Designing a minibinder against a Xanthomonadaceae polyketide cyclase-like protein

The target was a polyketide cyclase/dehydrase/lipid transport protein from Xanthomonadaceae.

Target sequence: MQTPTSPDSRVQRTLSIGAPAETLLRAWCDPQVQQRLLADWAMLVSGDEQRMVWSIRLPGARQMRLESRQAEAVPGQRVRYVSEGEHDVRLDTELSVRPAPADFGTEARLRVGYALPGGAVAETLVKWLGSAPERVLGTVLRRFKALLETGEVPTLERNPSAREDDRR

Starting binder sequence: SRARLRRYRRALQKAYDYFQGNGEYKEEDYEAYRALMAKFSKDPDAFTEEDYRELVRLLKKYGVKV

In silico complex, binder last:
Amino acid sequence: MQTPTSPDSRVQRTLSIGAPAETLLRAWCDPQVQQRLLADWAMLVSGDEQRMVWSIRLPGARQMRLESRQAEAVPGQRVRYVSEGEHDVRLDTELSVRPAPADFGTEARLRVGYALPGGAVAETLVKWLGSAPERVLGTVLRRFKALLETGEVPTLERNPSAREDDRR
Amino acid sequence: SRARLRRYRRALQKAYDYFQGNGEYKEEDYEAYRALMAKFSKDPDAFTEEDYRELVRLLKKYGVKV
């Protein structure tokens, strides 16, 4: 194993999502969307699209603090977060988009890199996450797809006139 | 013919199911699948038996029955 980026280094998953590229990128940066995607593993403590603080659920009712900062945002193309946690855990998470083939909408690729001093990352993450990183990534991306394709994206929660017109 | 196009669609559907599912895959194989899907979508009549054979090779690599 050269640089510690696989399997304790880098994983990725790609799906076609029936939503516009900018909608995907904007939703990915919304902390409330992220909280819904990561609910099995983490709780959002605070933050906004530029910086989020997470409490990562660990075995034995323990927790690990992780801070994510937006490192790059290229309109219509990608957004990248770099994260630092306790125990020198570091992550590099990138969501990138391009047109999907056929009429499947937008192709979203989620890529996550890991870095720990000394390179002993993957087995520790499996213990902490309760599942292999690639399985976690797949679950997250499928939740994202489902959220965006059902119309239950932040727009529905932030479209008060559609719902509140029924109440107003 | 219609029989040939149905055969192509069936294989592409199986590829879609695999690559959009939970199975592992190499990035280069995802790109190959993507290119074949895009070609068929743009013009099904331009999709050839050679394209189909490539798709079948890809699916067999991942244990998907065609």

All structures and outcomes below were computed with a structural model, so they are plausible predictions that no experiment has verified.

The first mutant, Gly23Lys/Glu27Leu, ranked worse than the start, which remained the working design. The backbone of the binder's Gly23, in a loop, had hydrogen-bonded to the target's Arg13, and Glu27, in the binder's second helix, had formed a salt bridge with the target's Arg109. The model could not place the mutant reliably. Lysine may have been repelled by Arg13, and leucine cannot form a salt bridge, but the two effects could not be separated.

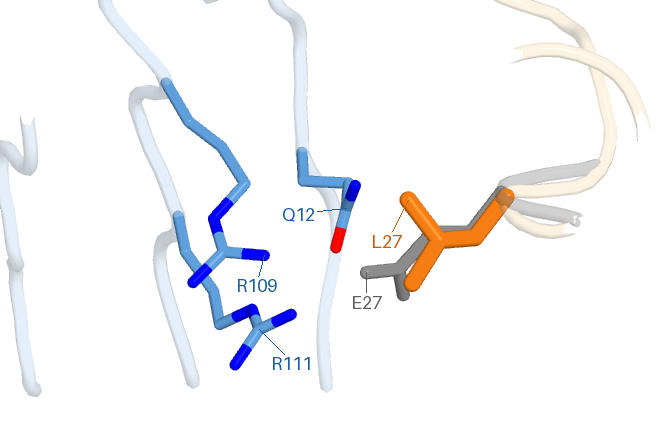
Glu27Leu overlaid on the earlier design's pose, with the old side chain in gray, the new one in orange and the target's Gln12, Arg109 and Arg111 in blue. Each close-up shows one of several predicted models, with close polar atoms joined by dashes; the text counts only contacts that most of the models share.

Glu27Asp ranked better and became the working design. Aspartate keeps the negative charge but is one carbon shorter. It gave up the salt bridge to the target's Arg109 and instead rested against Gln12, on a target strand, forming a hydrogen bond with it. A short side chain settled against a nearby partner may have been worth more than a flexible, exposed ion pair.

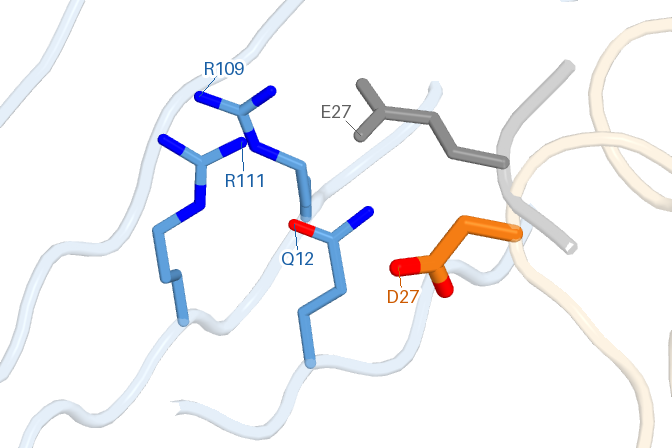
Glu27Asp with the target's Gln12, Arg109 and Arg111.

Gly23Arg was disfavored by the calculation and was dropped. The backbone hydrogen bond to the target's Arg13 gave way to a glancing contact, and the neighboring binder residues Asn22 and Tyr25 lost their hydrogen bonds to the target's Arg142 and Arg13, respectively. Glycine permits backbone angles that other residues resist, so the loop may have needed it for its shape. As with the earlier lysine, a positive charge was also an unlikely match for these arginines.

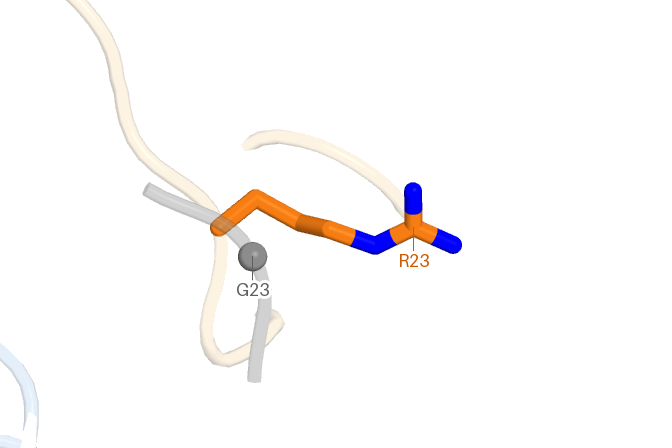
Gly23Arg, with no target residue near enough to be drawn.

Tyr16Glu/Phe19His, in the binder's first helix, ranked far worse. Tyr16 had lain against Phe104 in a target loop, while Phe19 had only grazed the target's Thr14. With both aromatic rings replaced by more polar groups, no dependable pose emerged. Lost packing against Phe104 was one plausible cause, though either edit could have been responsible.

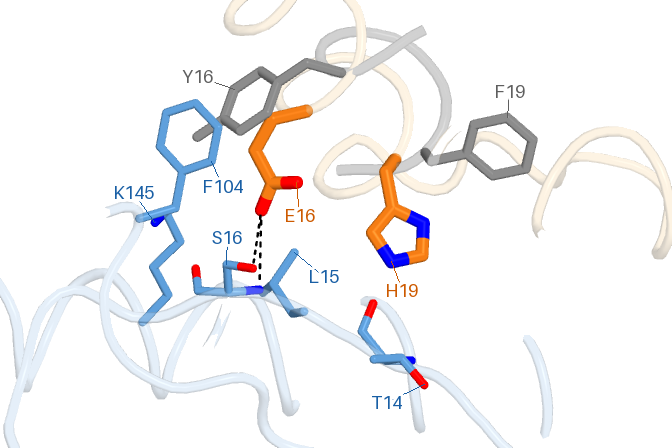
Tyr16Glu/Phe19His with the target's Thr14, Leu15, Ser16, Phe104 and Lys145.

The calculation strongly disfavored Phe19Glu/Asp27Gln as well. The binder's Asp27 had held the target's Gln12 through packing and a hydrogen bond, and the mutant's placement was too uncertain to show what replaced these. Since Phe19 made so little contact with the target, any cost of changing it might have arisen within the binder's own fold, but this pair could not establish that.

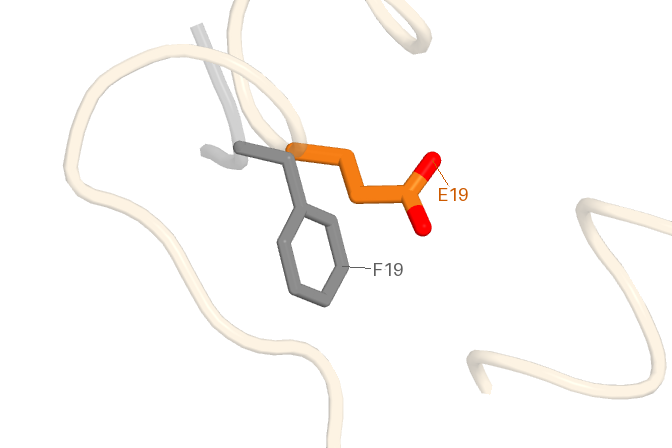
Phe19Glu, with no target residue within drawing range.

Tyr16Asp, a single edit, ranked far worse than the working design. The short carboxylate scarcely reached the target's Phe104, against which the tyrosine ring had packed, and the binder's Asn22 stopped packing against the target's Arg142. Together with the earlier glutamate mutant, this suggested that position 16 needed a large, mostly nonpolar surface to cover Phe104.

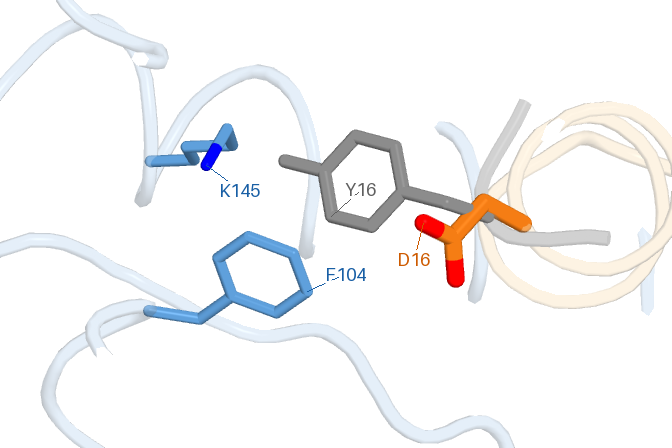
Tyr16Asp with the target's Phe104 and Lys145.

Arg34Tyr/Ala38Ser, in the second helix, was favored by the calculation, and both edits were carried forward. The binder's Arg34 had formed a salt bridge with the target's Glu107, but it also sat close to the like charge of the target's Arg98. Tyrosine kept the packing against Arg98, Pro101 and Glu107 and the hydrogen bond to the backbone of the target's Pro99, while shedding both charge interactions. Ser38, like the alanine, only brushed Pro101. Relief of repulsion was a reasonable explanation, although neither edit was tested alone.

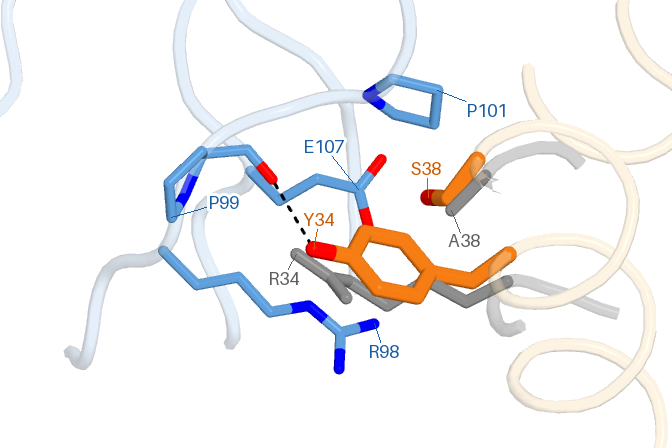
Arg34Tyr/Ala38Ser with the target's Arg98, Pro99, Pro101 and Glu107.

Tyr30Arg ranked worse and was not kept. The binder's Tyr30, also in the second helix, had packed against the target's Thr14 and Glu107 and hydrogen-bonded to Glu107. Arginine still lay against Thr14, added a hydrogen bond to its backbone and formed a salt bridge with Glu107. However, it lost the packing on Glu107 and brought a positive charge near the target's Arg98. These costs apparently outweighed the new bonds: an acidic target residue does not always call for a basic partner.

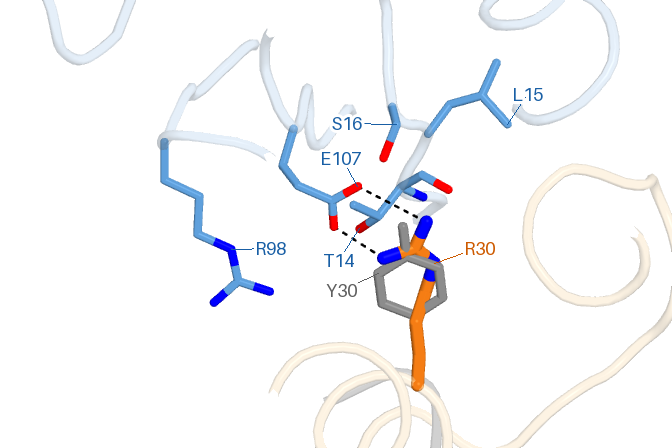
Tyr30Arg with the target's Thr14, Leu15, Ser16, Arg98 and Glu107.

Ser38Leu left the ranking about where it was, so serine stayed. The larger, nonpolar leucine made no more than the same marginal contact with the target's Pro101. Position 38 seemed to lie at the rim of the interface, which hinted, without proving it, that Tyr34 had supplied the earlier gain.

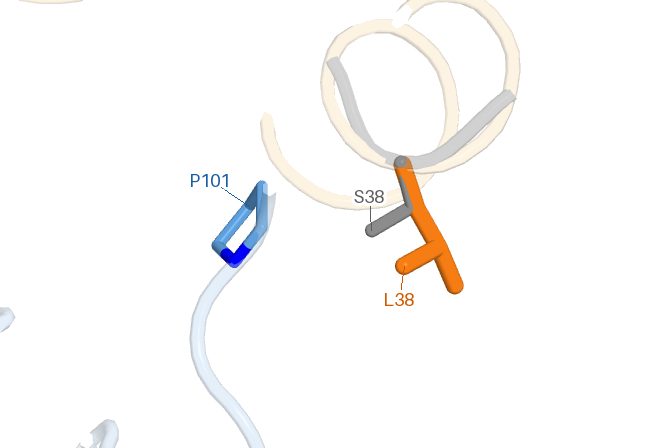
Ser38Leu with the target's Pro101.

With Asp27Ser the ranking was again essentially unchanged, and aspartate was retained. In the current working design, Asp27 packed against the target's Gln12 but no longer showed the hydrogen bond. Serine both packed there and hydrogen-bonded. A negative charge therefore appeared unnecessary at this position, where a small polar residue served equally well.

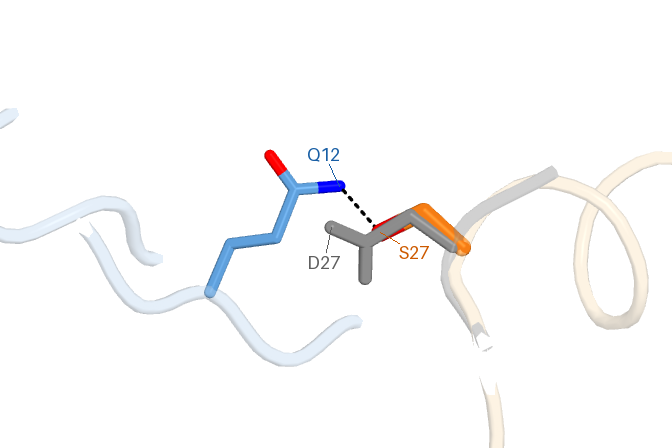
Asp27Ser with the target's Gln12.

Met37Trp ranked better and was adopted into the working design. Methionine, in the binder's second helix, had packed against Pro101 and Phe104 in the target loop. Tryptophan kept those contacts and extended them to the target's Ala102. Its broad, rigid ring probably covered this nonpolar patch more fully than the slender methionine could.

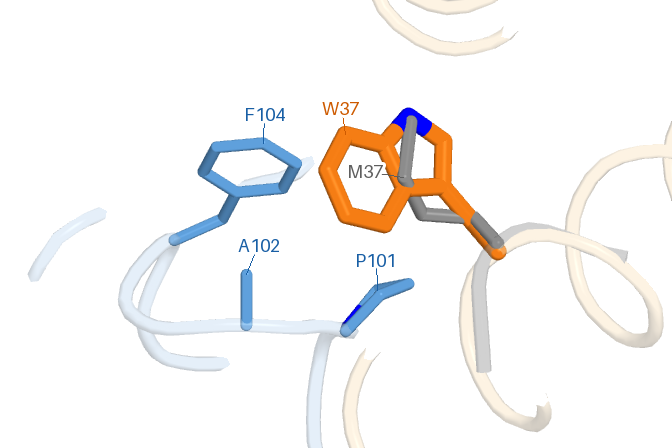
Met37Trp with the target's Pro101, Ala102 and Phe104.

Gln20Tyr/Trp37Ile was heavily disfavored. Gln20, in the binder's first helix, had packed against the target's Leu15 and hydrogen-bonded to the backbone of its Ser16, while Trp37 had covered the nonpolar loop. The model found no trustworthy arrangement for the mutant. Tyrosine lacks glutamine's amide, and isoleucine has much less reach than tryptophan, so either edit might have done the damage.

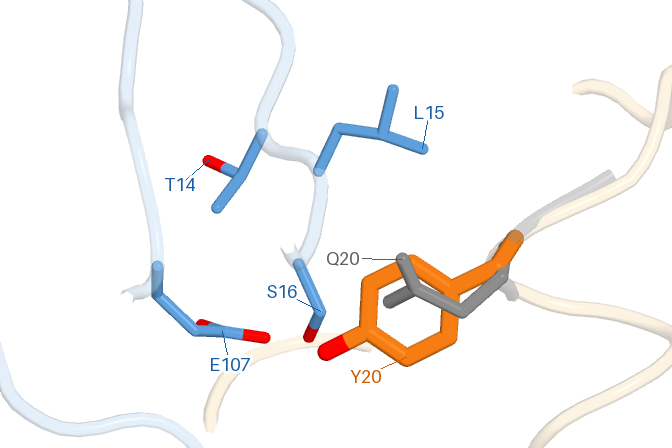
Gln20Tyr superimposed on the earlier design's pose, with the target's Thr14, Leu15, Ser16 and Glu107.

Asp27Gln, now on its own, ranked worse. Glutamine packed against the target's Gln12 just as aspartate had, so the contacts did not explain the drop. Length offered a possible reading, since the short aspartate and serine fared well while the longer glutamate and glutamine fared less well. The milder loss here also suggested that Phe19Glu had contributed to the earlier double mutant's large one, although the working design had changed in between.

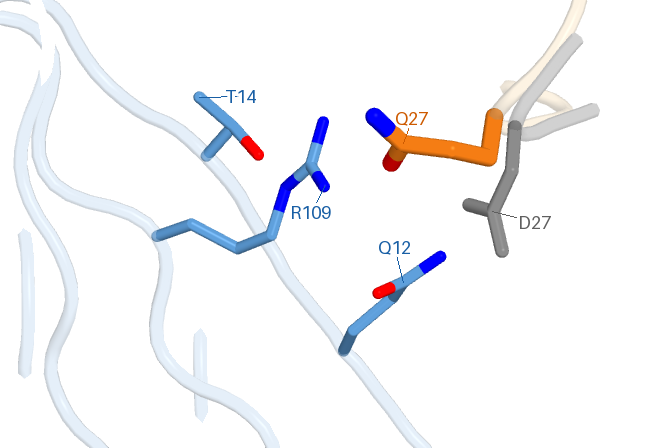
Asp27Gln with the target's Gln12, Thr14 and Arg109.

Gln20Trp ranked far worse. The model could no longer settle on a pose, where glutamine had provided packing on the target's Leu15 and a hydrogen bond to the Ser16 backbone. This edit showed that a bulky ring at position 20 could by itself upset the predicted complex. The target's strand probably favored a slim side chain able to pair with its backbone, which would fit the tyrosine result too.

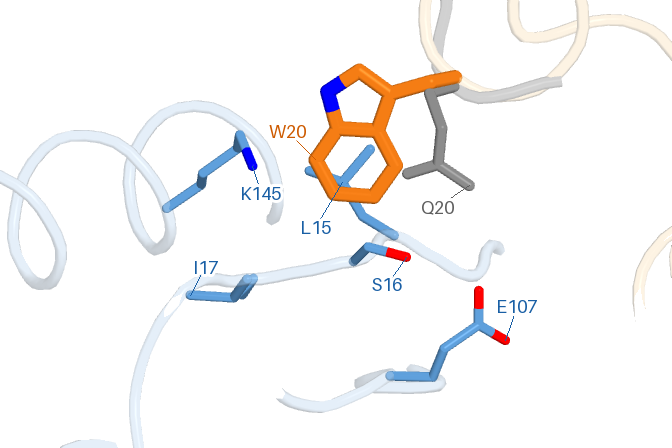
Gln20Trp set onto the earlier design's pose, with the target's Leu15, Ser16, Ile17, Glu107 and Lys145.

The calculation disfavored Glu24Asp/Tyr34Gly by a wide margin. Glu24, in the binder's loop, had made only slight contact with the target's Arg13, whereas Tyr34 had packed against the target's Arg98, Pro101 and Glu107 and bonded to the Pro99 backbone. The mutant had no reliable placement. Glycine removes the whole side chain and tends to destabilize helices, making it the likelier cause, but the edits were not separated.

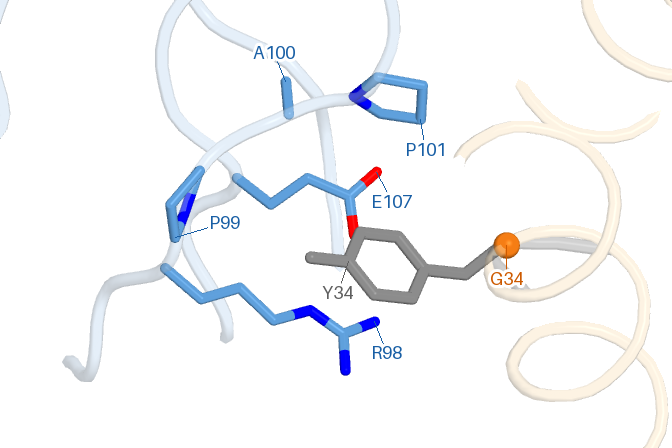
Tyr34Gly overlaid on the earlier design's pose, with the target's Arg98, Pro99, Ala100, Pro101 and Glu107.

Tyr30Phe ranked far worse. The ring still packed against the target's Thr14 and Glu107, but without a hydroxyl it could not hydrogen-bond to Glu107. Contacts also shifted elsewhere. The binder's Gly21 and Asn22 lost their hydrogen bonds to the target's Arg142, and its Tyr25 moved from the target's Arg13 to Gln12. New hydrogen bonds, from the binder's Gln20 to the target's Ser16 and between the backbones of Gly21 and the target's Thr14, did not compensate. The hydroxyl may have held the binder in register, consistent with the smaller loss for arginine, which kept a polar link to Glu107.

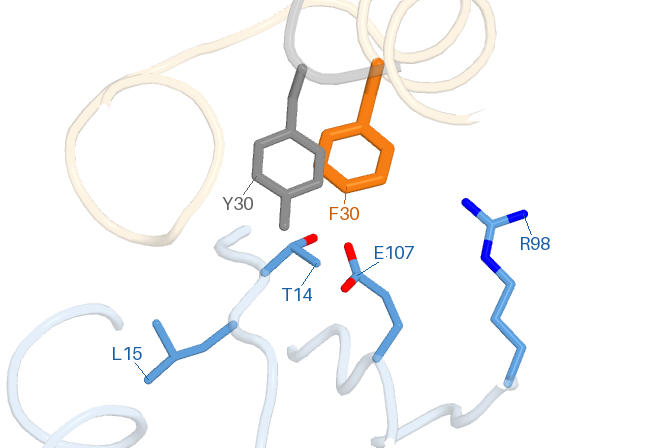
Tyr30Phe with the target's Thr14, Leu15, Arg98 and Glu107.

Asn22Asp, in the binder's loop, ranked about the same and was not adopted. The hydrogen bond to Arg142, on a target helix, became a salt bridge, and the binder's Gln20 gained packing against the target's Ser16. The added attraction may have been offset by the cost of stripping water from a charged group.

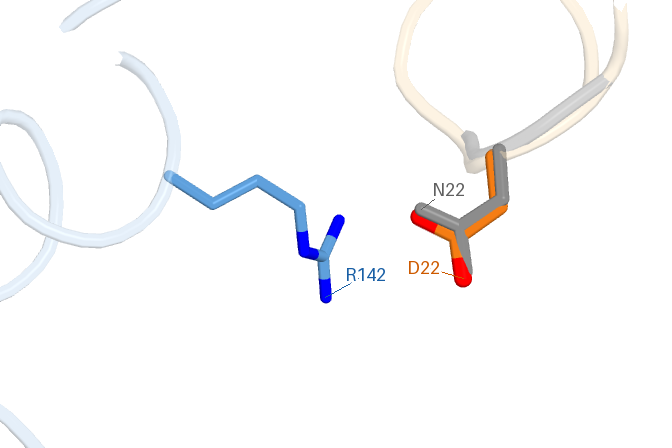
Asn22Asp with the target's Arg142.

Gln13Lys was neither favored nor disfavored to any clear degree, and glutamine stayed. At this position in the binder's first helix, neither side chain made lasting contact with the target. A salt bridge appeared elsewhere, between the binder's Glu31 and the target's Arg109, without an evident benefit.

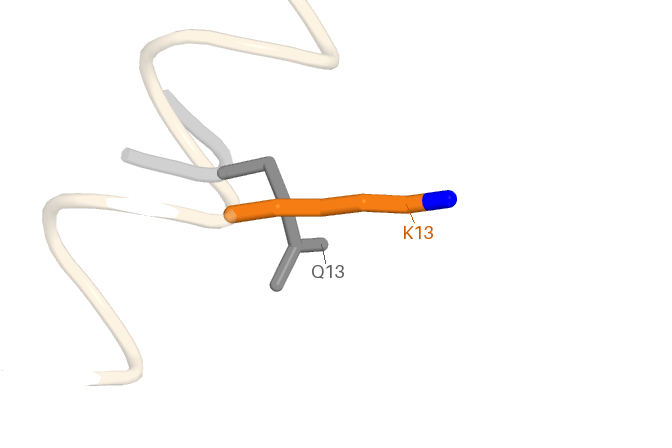
Gln13Lys, with no target residue close enough to appear.

The best design overall carried Glu27Asp/Arg34Tyr/Met37Trp/Ala38Ser. It ranked far better than the start, and its interface was predicted with confidence.

Final binder sequence: SRARLRRYRRALQKAYDYFQGNGEYKDEDYEAYYALWSKFSKDPDAFTEEDYRELVRLLKKYGVKV

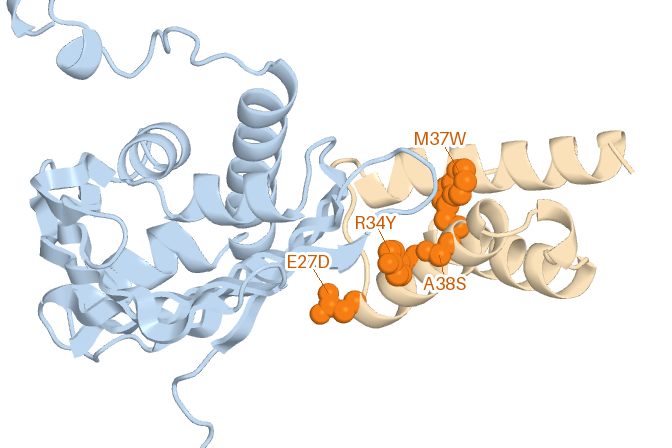
The whole final complex, with the target in pale blue, the binder in pale orange and the side chains that differ from the start as orange spheres.

For this target, the predictions favored aromatic side chains around the loop from Pro101 to Phe104: the binder's Tyr16 against Phe104, Trp37 across Pro101, Ala102 and Phe104, and Tyr34 between Pro101, Arg98 and Glu107. Along the target's strands, they favored tyrosine at binder position 30, with its hydroxyl on Glu107, glutamine at 20 against Leu15 and the Ser16 backbone, and a short polar residue at 27 beside Gln12. In the binder's loop they favored glycine at 23 and accepted asparagine or aspartate at 22, facing the target's Arg142. The binder's Gly21, Tyr25, Glu31 and Ser41 also contacted the target's Arg142, Arg13, Arg98 and Ala102, respectively, but were never varied.

The predictions argued against acidic residues at binder position 16, bulky rings at 20, longer side chains at 27, loss of the hydroxyl at 30 and positive charges near the target's Arg13 or Arg98. Phe19 seemed safest left alone, while positions 13 and 38 tolerated the changes tried. Extra salt bridges offered no consistent advantage over close packing and well-placed hydrogen bonds.